# Reading a minibinder interface on GMP/IMP nucleotidase

The target is a GMP/IMP nucleotidase from Alteromonadales, possibly a single domain of the protein. Its site consists of a helical surface and neighboring loops, which a 63-residue minibinder meets with four strands and loops of its own.

Target sequence: MFDWQQIDTVLLDMDGTLLDLHYDNYFWLQHLPACYAKAHAISHAQAEAVLYQHYQAVAGSLDWYCLDHWSQVTQLDVRALKSSPELSARIAWRADSKDFLSKLSQLGIQRVLLTNCHPDGLELKIQQTAIDTHLDRMFSTHQFGYPKEAAELWSALQKSYPFDPSRCLFVDDNEHLLDAASNFGIAYTLGIKTPDSQNQSKVFERHRAVDLYNELFDPVSPH

Starting binder sequence: SRARREFRRLVRELRRAARRNGFTLRVYMDEDVWIAVLQNNDFILVARLEDGELRPFIVPLPH

A model of the two together, with the target as the first chain:
Amino acid sequence: MFDWQQIDTVLLDMDGTLLDLHYDNYFWLQHLPACYAKAHAISHAQAEAVLYQHYQAVAGSLDWYCLDHWSQVTQLDVRALKSSPELSARIAWRADSKDFLSKLSQLGIQRVLLTNCHPDGLELKIQQTAIDTHLDRMFSTHQFGYPKEAAELWSALQKSYPFDPSRCLFVDDNEHLLDAASNFGIAYTLGIKTPDSQNQSKVFERHRAVDLYNELFDPVSPH
Amino acid sequence: SRARREFRRLVRELRRAARRNGFTLRVYMDEDVWIAVLQNNDFILVARLEDGELRPFIVPLPH
Repeated sequence: MFDWQQIDTVLLDMDGTLLDLHYDNYFWLQHLPACYAKAHAISHAQAEAVLYQHYQAVAGSLDWYCLDHWSQVTQLDVRALKSSPELSARIAWRADSKDFLSKLSQLGIQRVLLTNCHPDGLELKIQQTAIDTHLDRMFSTHQFGYPKEAAELWSALQKSYPFDPSRCLFVDDNEHLLDAASNFGIAYTLGIKTPDSQNQSKVFERHRAVDLYNELFDPVSPH
Repeated sequence: SRARREFRRLVRELRRAARRNGFTLRVYMDEDVWIAVLQNNDFILVARLEDGELRPFIVPLPH
């Protein structure tokens, strides 16, 4: 599959790539509307109608991921809601993510998290999964002021963390982010077909993609 | 009402699209608000009937 000897750095998305996206989709699309409806004494239908318009207004920006923004909009303690026992129990690894990270370590490859997730959301994920113990570096794009969608993010990352794009693999479940990485000059990309355990597989048209990371390794010729 | 009939017709179309493509469809109809939400990994499509008007929009779901 990949010639792992040509790769010294793997940049990894978190939600939908290493961790099951079900938690985030459930929280934002179902749980928060239910809490909003209760707190504001309106129907569930009305709560979804209100919140989804707010989601549309900021989709594709860092505000989409900003927990203070949503606490302001909803007048709810969004951090407390996301960390409640009911919600925290839904934070889970995707299948074979940890095995993949272990295999990359055995190959001497740097495992670098690159996520649009807000730093406080990342802290919650660390507390629930110990994901930090499986990685060599972690970056929230918020620290650079640009999301992965923006070309400026990639230049800022390389300046802060010098890596060789010609020896780099970027893994993400969003195909247009794989496009952004390729446009910057990252040599290898990989899509994830099954980011959310509760949803149907995705189709990738321009980039190679897998369901499980073990598809990347030949049992007869392990490398 | 006419708007309510149009909404129900749209829901039937959305239900067929959901079955063809494996998308999730949620529909809520209460006294004041009727809303249909069609969802996959990449977006939600929202159609709501409010004040006699059917107001569709799309929310892309960035990850």

In the starting design, the binder's strands lie against a target helix bearing Ala45, Glu48, Ala49, Tyr52 and Gln56, while its tail reaches target Trp64 and Tyr65. All structures and binding effects described here are computed, not measured.

Each candidate makes one substitution in the binder and is compared with the running best, initially the starting design. A substitution is carried forward only if its candidate becomes the running best.

## 1. Phe57Leu

Binder Phe57, on the fourth strand, rests against target Tyr52, Gln53 and Gln56. If we swap in leucine, does the binder hold onto the target any differently?

Yes, it is predicted to lose much of its hold. No reliable bound arrangement emerges, but leucine may lack the broad, flat face needed to cover this stretch of helix.

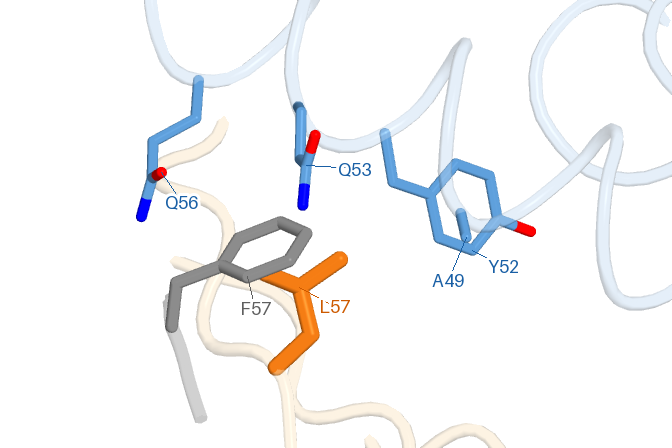
Phe57Leu is shown with the old side chain in gray, the new one in orange, and target Ala49, Tyr52, Gln53 and Gln56 in blue. The close-ups each come from a single predicted structure, whose polar contacts are dashed; only those that persist from model to model count as bonds in the text.

## 2. Val46Ser

Binder Val46, on the third strand, touches target Tyr52. With Val46Ser, does the binder become less sticky toward the target?

Yes, it is computed to be far less sticky, and its placement becomes uncertain. A small, polar serine probably takes away nonpolar surface that suits the tyrosine ring.

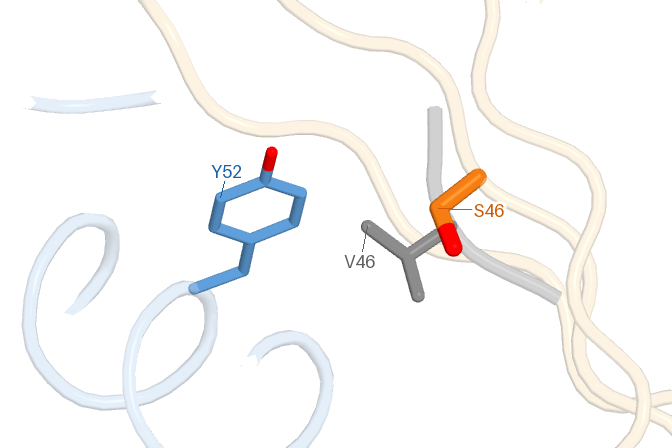
Val46Ser is shown beside target Tyr52.

## 3. Ile35Trp

Binder Ile35, on the second strand, sits against target Ala45, Glu48 and Ala49. If Ile35Trp were made, would the binder lose grip on the target?

Yes, its predicted grip would loosen greatly, with no dependable model of the complex. The small alanines let the binder's strand approach closely, and tryptophan may be too bulky for that space.

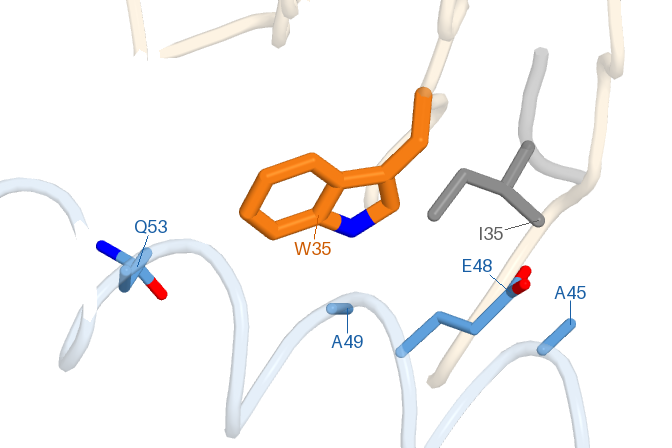
Ile35Trp is shown with target Ala45, Glu48, Ala49 and Gln53.

## 4. Val59Tyr

Binder Val59, on the fourth strand, contacts target Tyr52, Tyr55 and Gln56. If we swap in tyrosine, does the binder's hold change?

Yes, the modelled hold is much weaker. The new contacts cannot be assigned with confidence, but another large ring plausibly crowds a spot already bordered by target tyrosines.

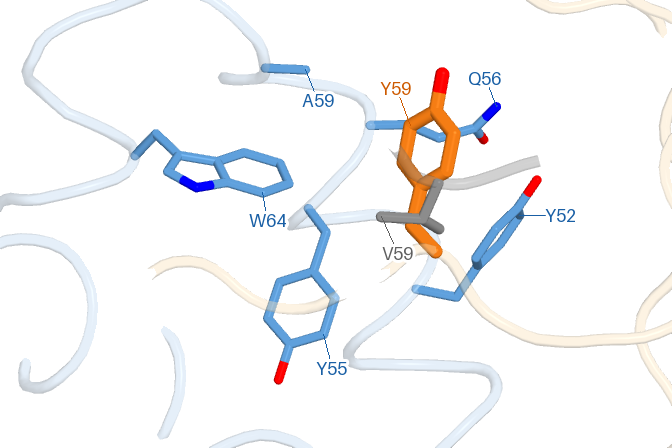
Val59Tyr is shown among target Tyr52, Tyr55, Gln56, Ala59 and Trp64.

## 5. Val46Arg

In the running best, binder Val46 leans on target Tyr52. With arginine there, does the binder become less sticky?

Yes, it is predicted to be less sticky. Arg46 touches target Glu48, Ala49 and Tyr52, forms a salt bridge with Glu48 and hydrogen bonds to the Ala45 backbone. Among other shifts, however, binder Ile35 loses target Ala49 and binder Val37 loses target Tyr52. Accommodating the long, charged chain seems to cost more in nearby packing than its polar contacts repay.

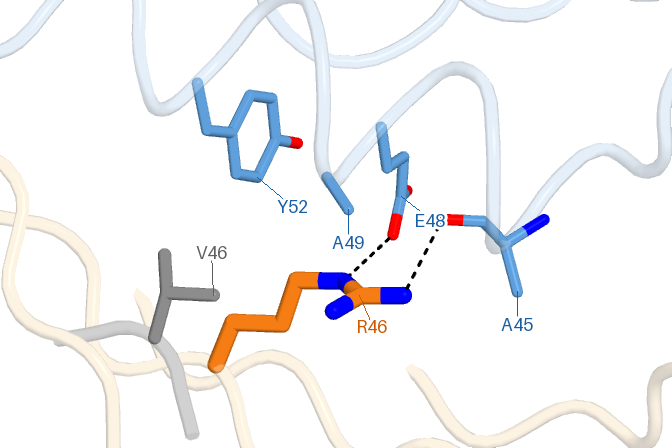
Val46Arg is shown with target Ala45, Glu48, Ala49 and Tyr52.

## 6. Ile44Thr

Binder Ile44, on the third strand, spans target Leu29 and Tyr52. If it became threonine, would the binder lose grip?

Yes, its computed grip would loosen sharply, leaving no clear binding geometry. Threonine keeps the branched shape that strands favor, so the likely problem is a shorter, more polar side chain facing hydrophobic partners.

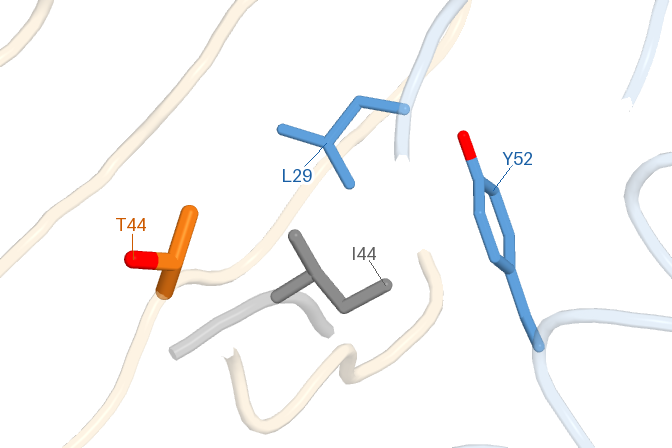
Ile44Thr is shown with target Leu29 and Tyr52.

## 7. Val33Ile

Binder Val33 lies in a loop touching target Ala45 and Gln46. If we swap in isoleucine, does the binder hold on any differently?

Not really; the predicted hold is about the same, and valine stays. Ile33 meets the same residues, while binder Arg48 loses its hydrogen bond to target Gln53. The extra carbon apparently fits without finding anything new to touch.

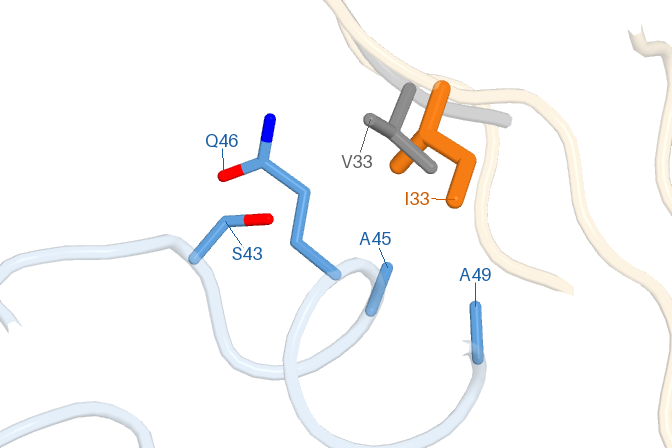
Val33Ile is shown near target Ser43, Ala45, Gln46 and Ala49.

## 8. Asn41Thr

Binder Asn41, in a loop, contacts target Pro195, Asn199 and Lys202 and hydrogen bonds to the Gln200 backbone. With Asn41Thr, does the binder become less sticky?

No, it is modelled as about equally sticky, so the running best stands. Thr41 touches target Pro195, Asp196 and Asn199 without the hydrogen bond, and some contacts along the binder's fourth strand and tail drop away. This suggests that the asparagine's hydrogen bond is dispensable.

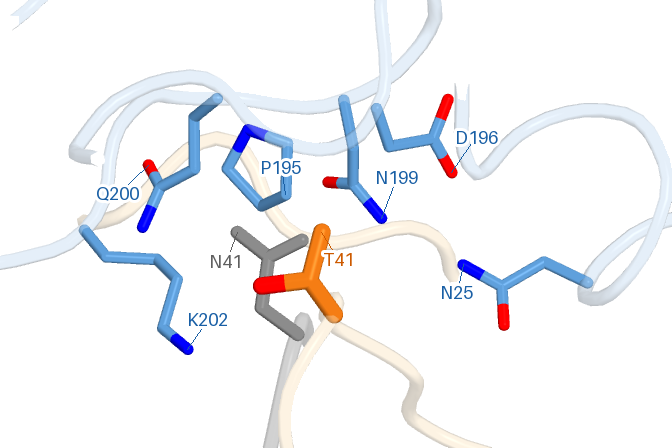
Asn41Thr is shown with target Asn25, Pro195, Asp196, Asn199, Gln200 and Lys202.

## 9. Phe57Asp

The ring of binder Phe57 covers target Tyr52, Gln53 and Gln56. If Phe57Asp were made, would the binder lose grip?

Yes, its grip is expected to loosen greatly, and no trustworthy complex results. Aspartate removes the ring and probably puts a charge where binding would strip away its surrounding water.

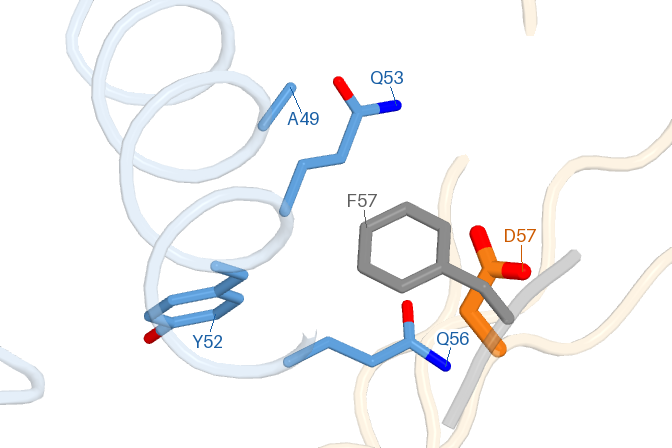
Phe57Asp is shown with target Ala49, Tyr52, Gln53 and Gln56.

## 10. Ile35Thr

Binder Ile35 nestles against target Ala45, Glu48 and Ala49. If we swap in threonine, does the hold change?

Yes, the binder is predicted to lose hold, and its position is unresolved. The setback is smaller than with tryptophan. Together, the two suggest a space suited to a medium-sized nonpolar side chain.

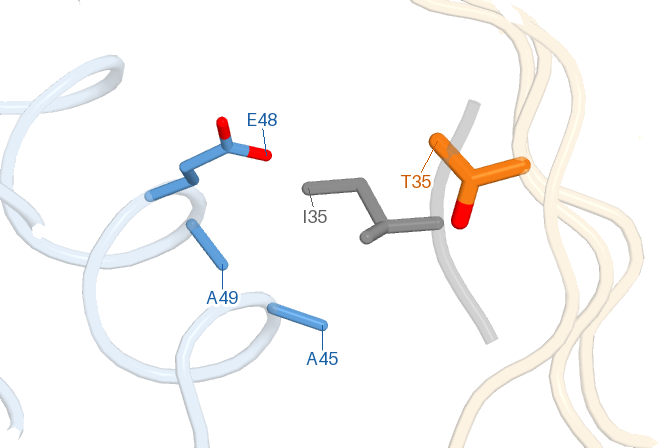
Ile35Thr is shown with target Ala45, Glu48 and Ala49.

## 11. Ile58Val

Binder Ile58, on the fourth strand, hydrogen bonds through its backbone to target Gln56. With valine there, does the binder become less sticky?

No, its computed stickiness is about equal, and isoleucine stays. Val58 makes the same bond, presumably because a backbone contact depends little on a modest trim of the side chain.

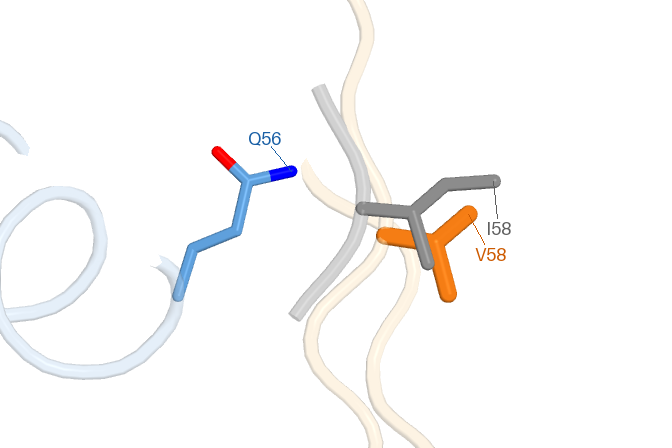
Ile58Val is shown beside target Gln56.

## 12. Tyr28Phe

Binder Tyr28, on the first strand, lies against target His44, Ala45 and Glu48. If Tyr28Phe were made, would the binder lose grip?

Yes, its predicted grip would be far looser, with no settled placement. Only a hydroxyl is removed, and it makes no hydrogen bond to the target in the running best, so the contacts do not explain so large a loss. A polar tip may be useful near target Glu48.

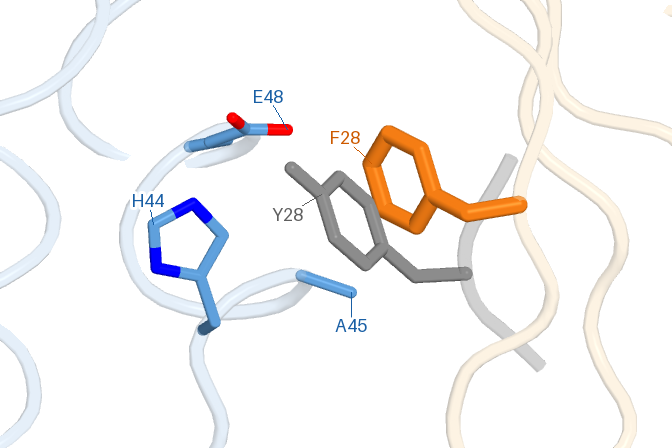
Tyr28Phe is shown with target His44, Ala45 and Glu48.

## 13. Phe57His

Binder Phe57 presents a nonpolar ring to target Tyr52, Gln53 and Gln56. If we swap in histidine, does the binder hold on any differently?

Yes, its modelled hold falls steeply, and the new contacts are uncertain. Alongside leucine and aspartate, this smaller, more polar ring suggests that the position needs size, flatness and hydrophobicity together.

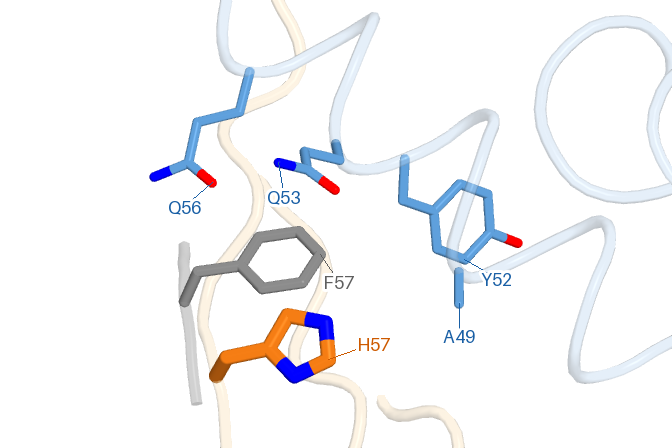
Phe57His is shown with target Ala49, Tyr52, Gln53 and Gln56.

## 14. Pro62Ile

Pro62, in the binder's tail, touches target Ala59, Trp64 and Tyr65. With Pro62Ile, does the binder become less sticky?

Yes, it is predicted to be less sticky and cannot be placed reliably. A bulky, branched side chain may keep the tail from lying close to the target's aromatic residues.

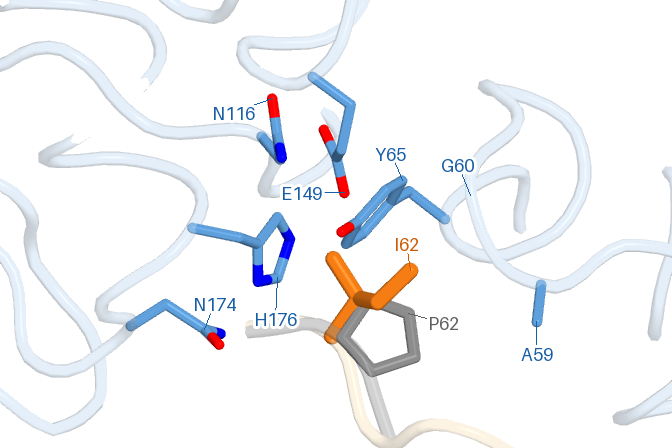
Pro62Ile is shown with target Ala59, Gly60, Tyr65, Asn116, Glu149, Asn174 and His176.

## 15. Pro56Val

Binder Pro56, on the fourth strand, has no consistent contact with the target. If Pro56Val were made, would the binder lose grip?

No, its predicted grip would tighten, and this candidate becomes the running best. Val56 has no steady target partner either. Binder Ile58, Val59 and Pro62 actually lose their respective contacts with target Gln56, Tyr52 and Ala59, so contacts do not account for the gain. Valine favors strands and has the backbone NH that proline lacks, which may steady the strand carrying binder Phe57.

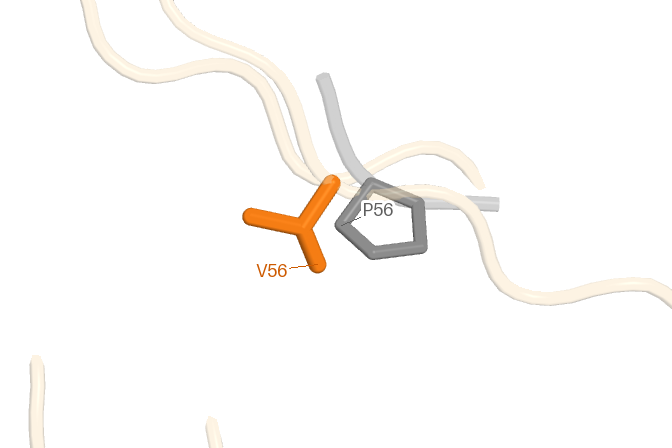
Pro56Val is shown with no target residue close enough to be drawn.

## 16. Pro62Gly

In the running best, now carrying Val56, binder Pro62 rests on target Trp64 and Tyr65. If we swap in glycine, does the hold change?

Yes, the binder is computed to hold on better, making Pro56Val/Pro62Gly the running best. The Gly62 backbone hydrogen bonds to target Trp64, and binder Leu61 picks up contact with that same residue. Meanwhile, binder Arg48 loses a hydrogen bond to the backbone of target Ala49, and binder Phe57 parts from target Gln53. Small, flexible glycine probably lets the tail adopt a shape that proline and isoleucine resist.

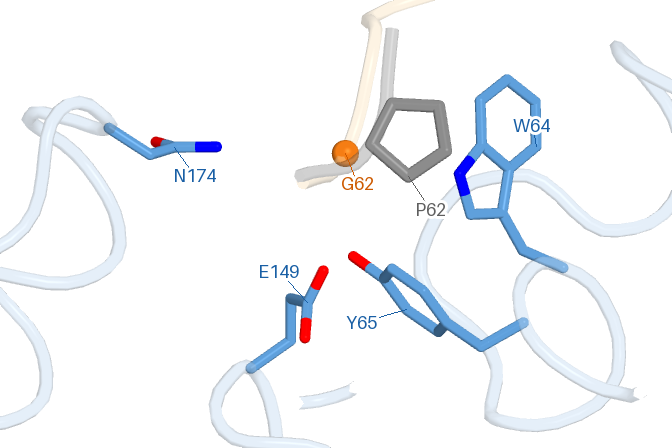
Pro62Gly is shown with target Trp64, Tyr65, Glu149 and Asn174.

## 17. Tyr28Arg

Binder Tyr28 still contacts target His44, Ala45 and Glu48. With Tyr28Arg, does the binder become less sticky?

No, it is predicted to become stickier, and the substitution joins the running best. Arg28 stays against target His44 and Ala45 and forms a salt bridge with Glu48. Binder Phe57 regains target Gln53, while binder Arg26 loses a hydrogen bond to the backbone of target Leu29. The charge pairing likely helps, consistent with the poor showing of nonpolar phenylalanine here.

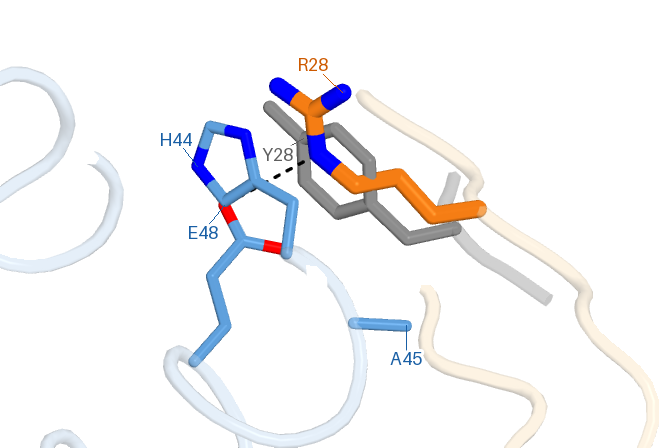
Tyr28Arg is shown with target His44, Ala45 and Glu48.

## The resulting design and what the target wants

The best design overall is Pro56Val/Pro62Gly/Tyr28Arg. It is predicted to bind far better than the starting design, and its interface is modelled with confidence.

Final binder sequence: SRARREFRRLVRELRRAARRNGFTLRVRMDEDVWIAVLQNNDFILVARLEDGELRVFIVPLGH

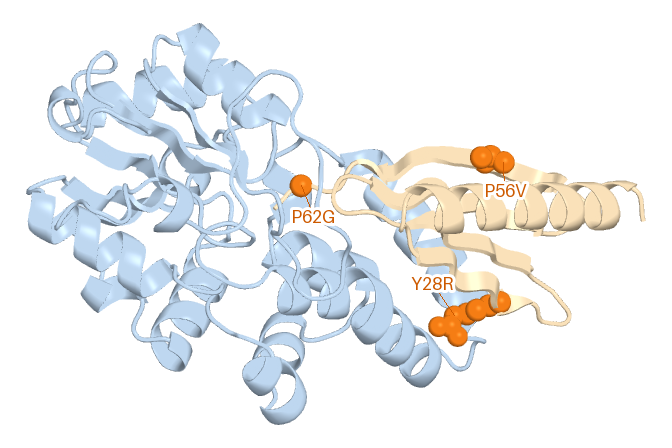
The whole final complex is shown with the target in pale blue, the binder in pale orange, and the Pro56Val/Pro62Gly/Tyr28Arg substitutions as orange spheres.

The predictions favor a closely fitted nonpolar face over the target's Tyr52 helix. Binder Val37, Ile44, Val46 and Phe57 surround that tyrosine, with phenylalanine preferred to every replacement tried at 57. On either side, medium or small branched side chains suit binder positions 35 and 59.

Around this face, the predictions favor positive charge reaching target Glu48 from the binder's first strand, where Arg28 joins Arg26. They also favor strand-forming valine at binder position 56 and flexible glycine at 62, whose backbone meets target Trp64. Binder positions 33, 41 and 58 tolerate the modest changes tried, without clear benefit.

For predicted binding, the changes to avoid in the binder are polar or charged residues at 35, 44, 46 and 57, large rings at 35 and 59, a purely nonpolar ring at 28, and branched bulk at 62.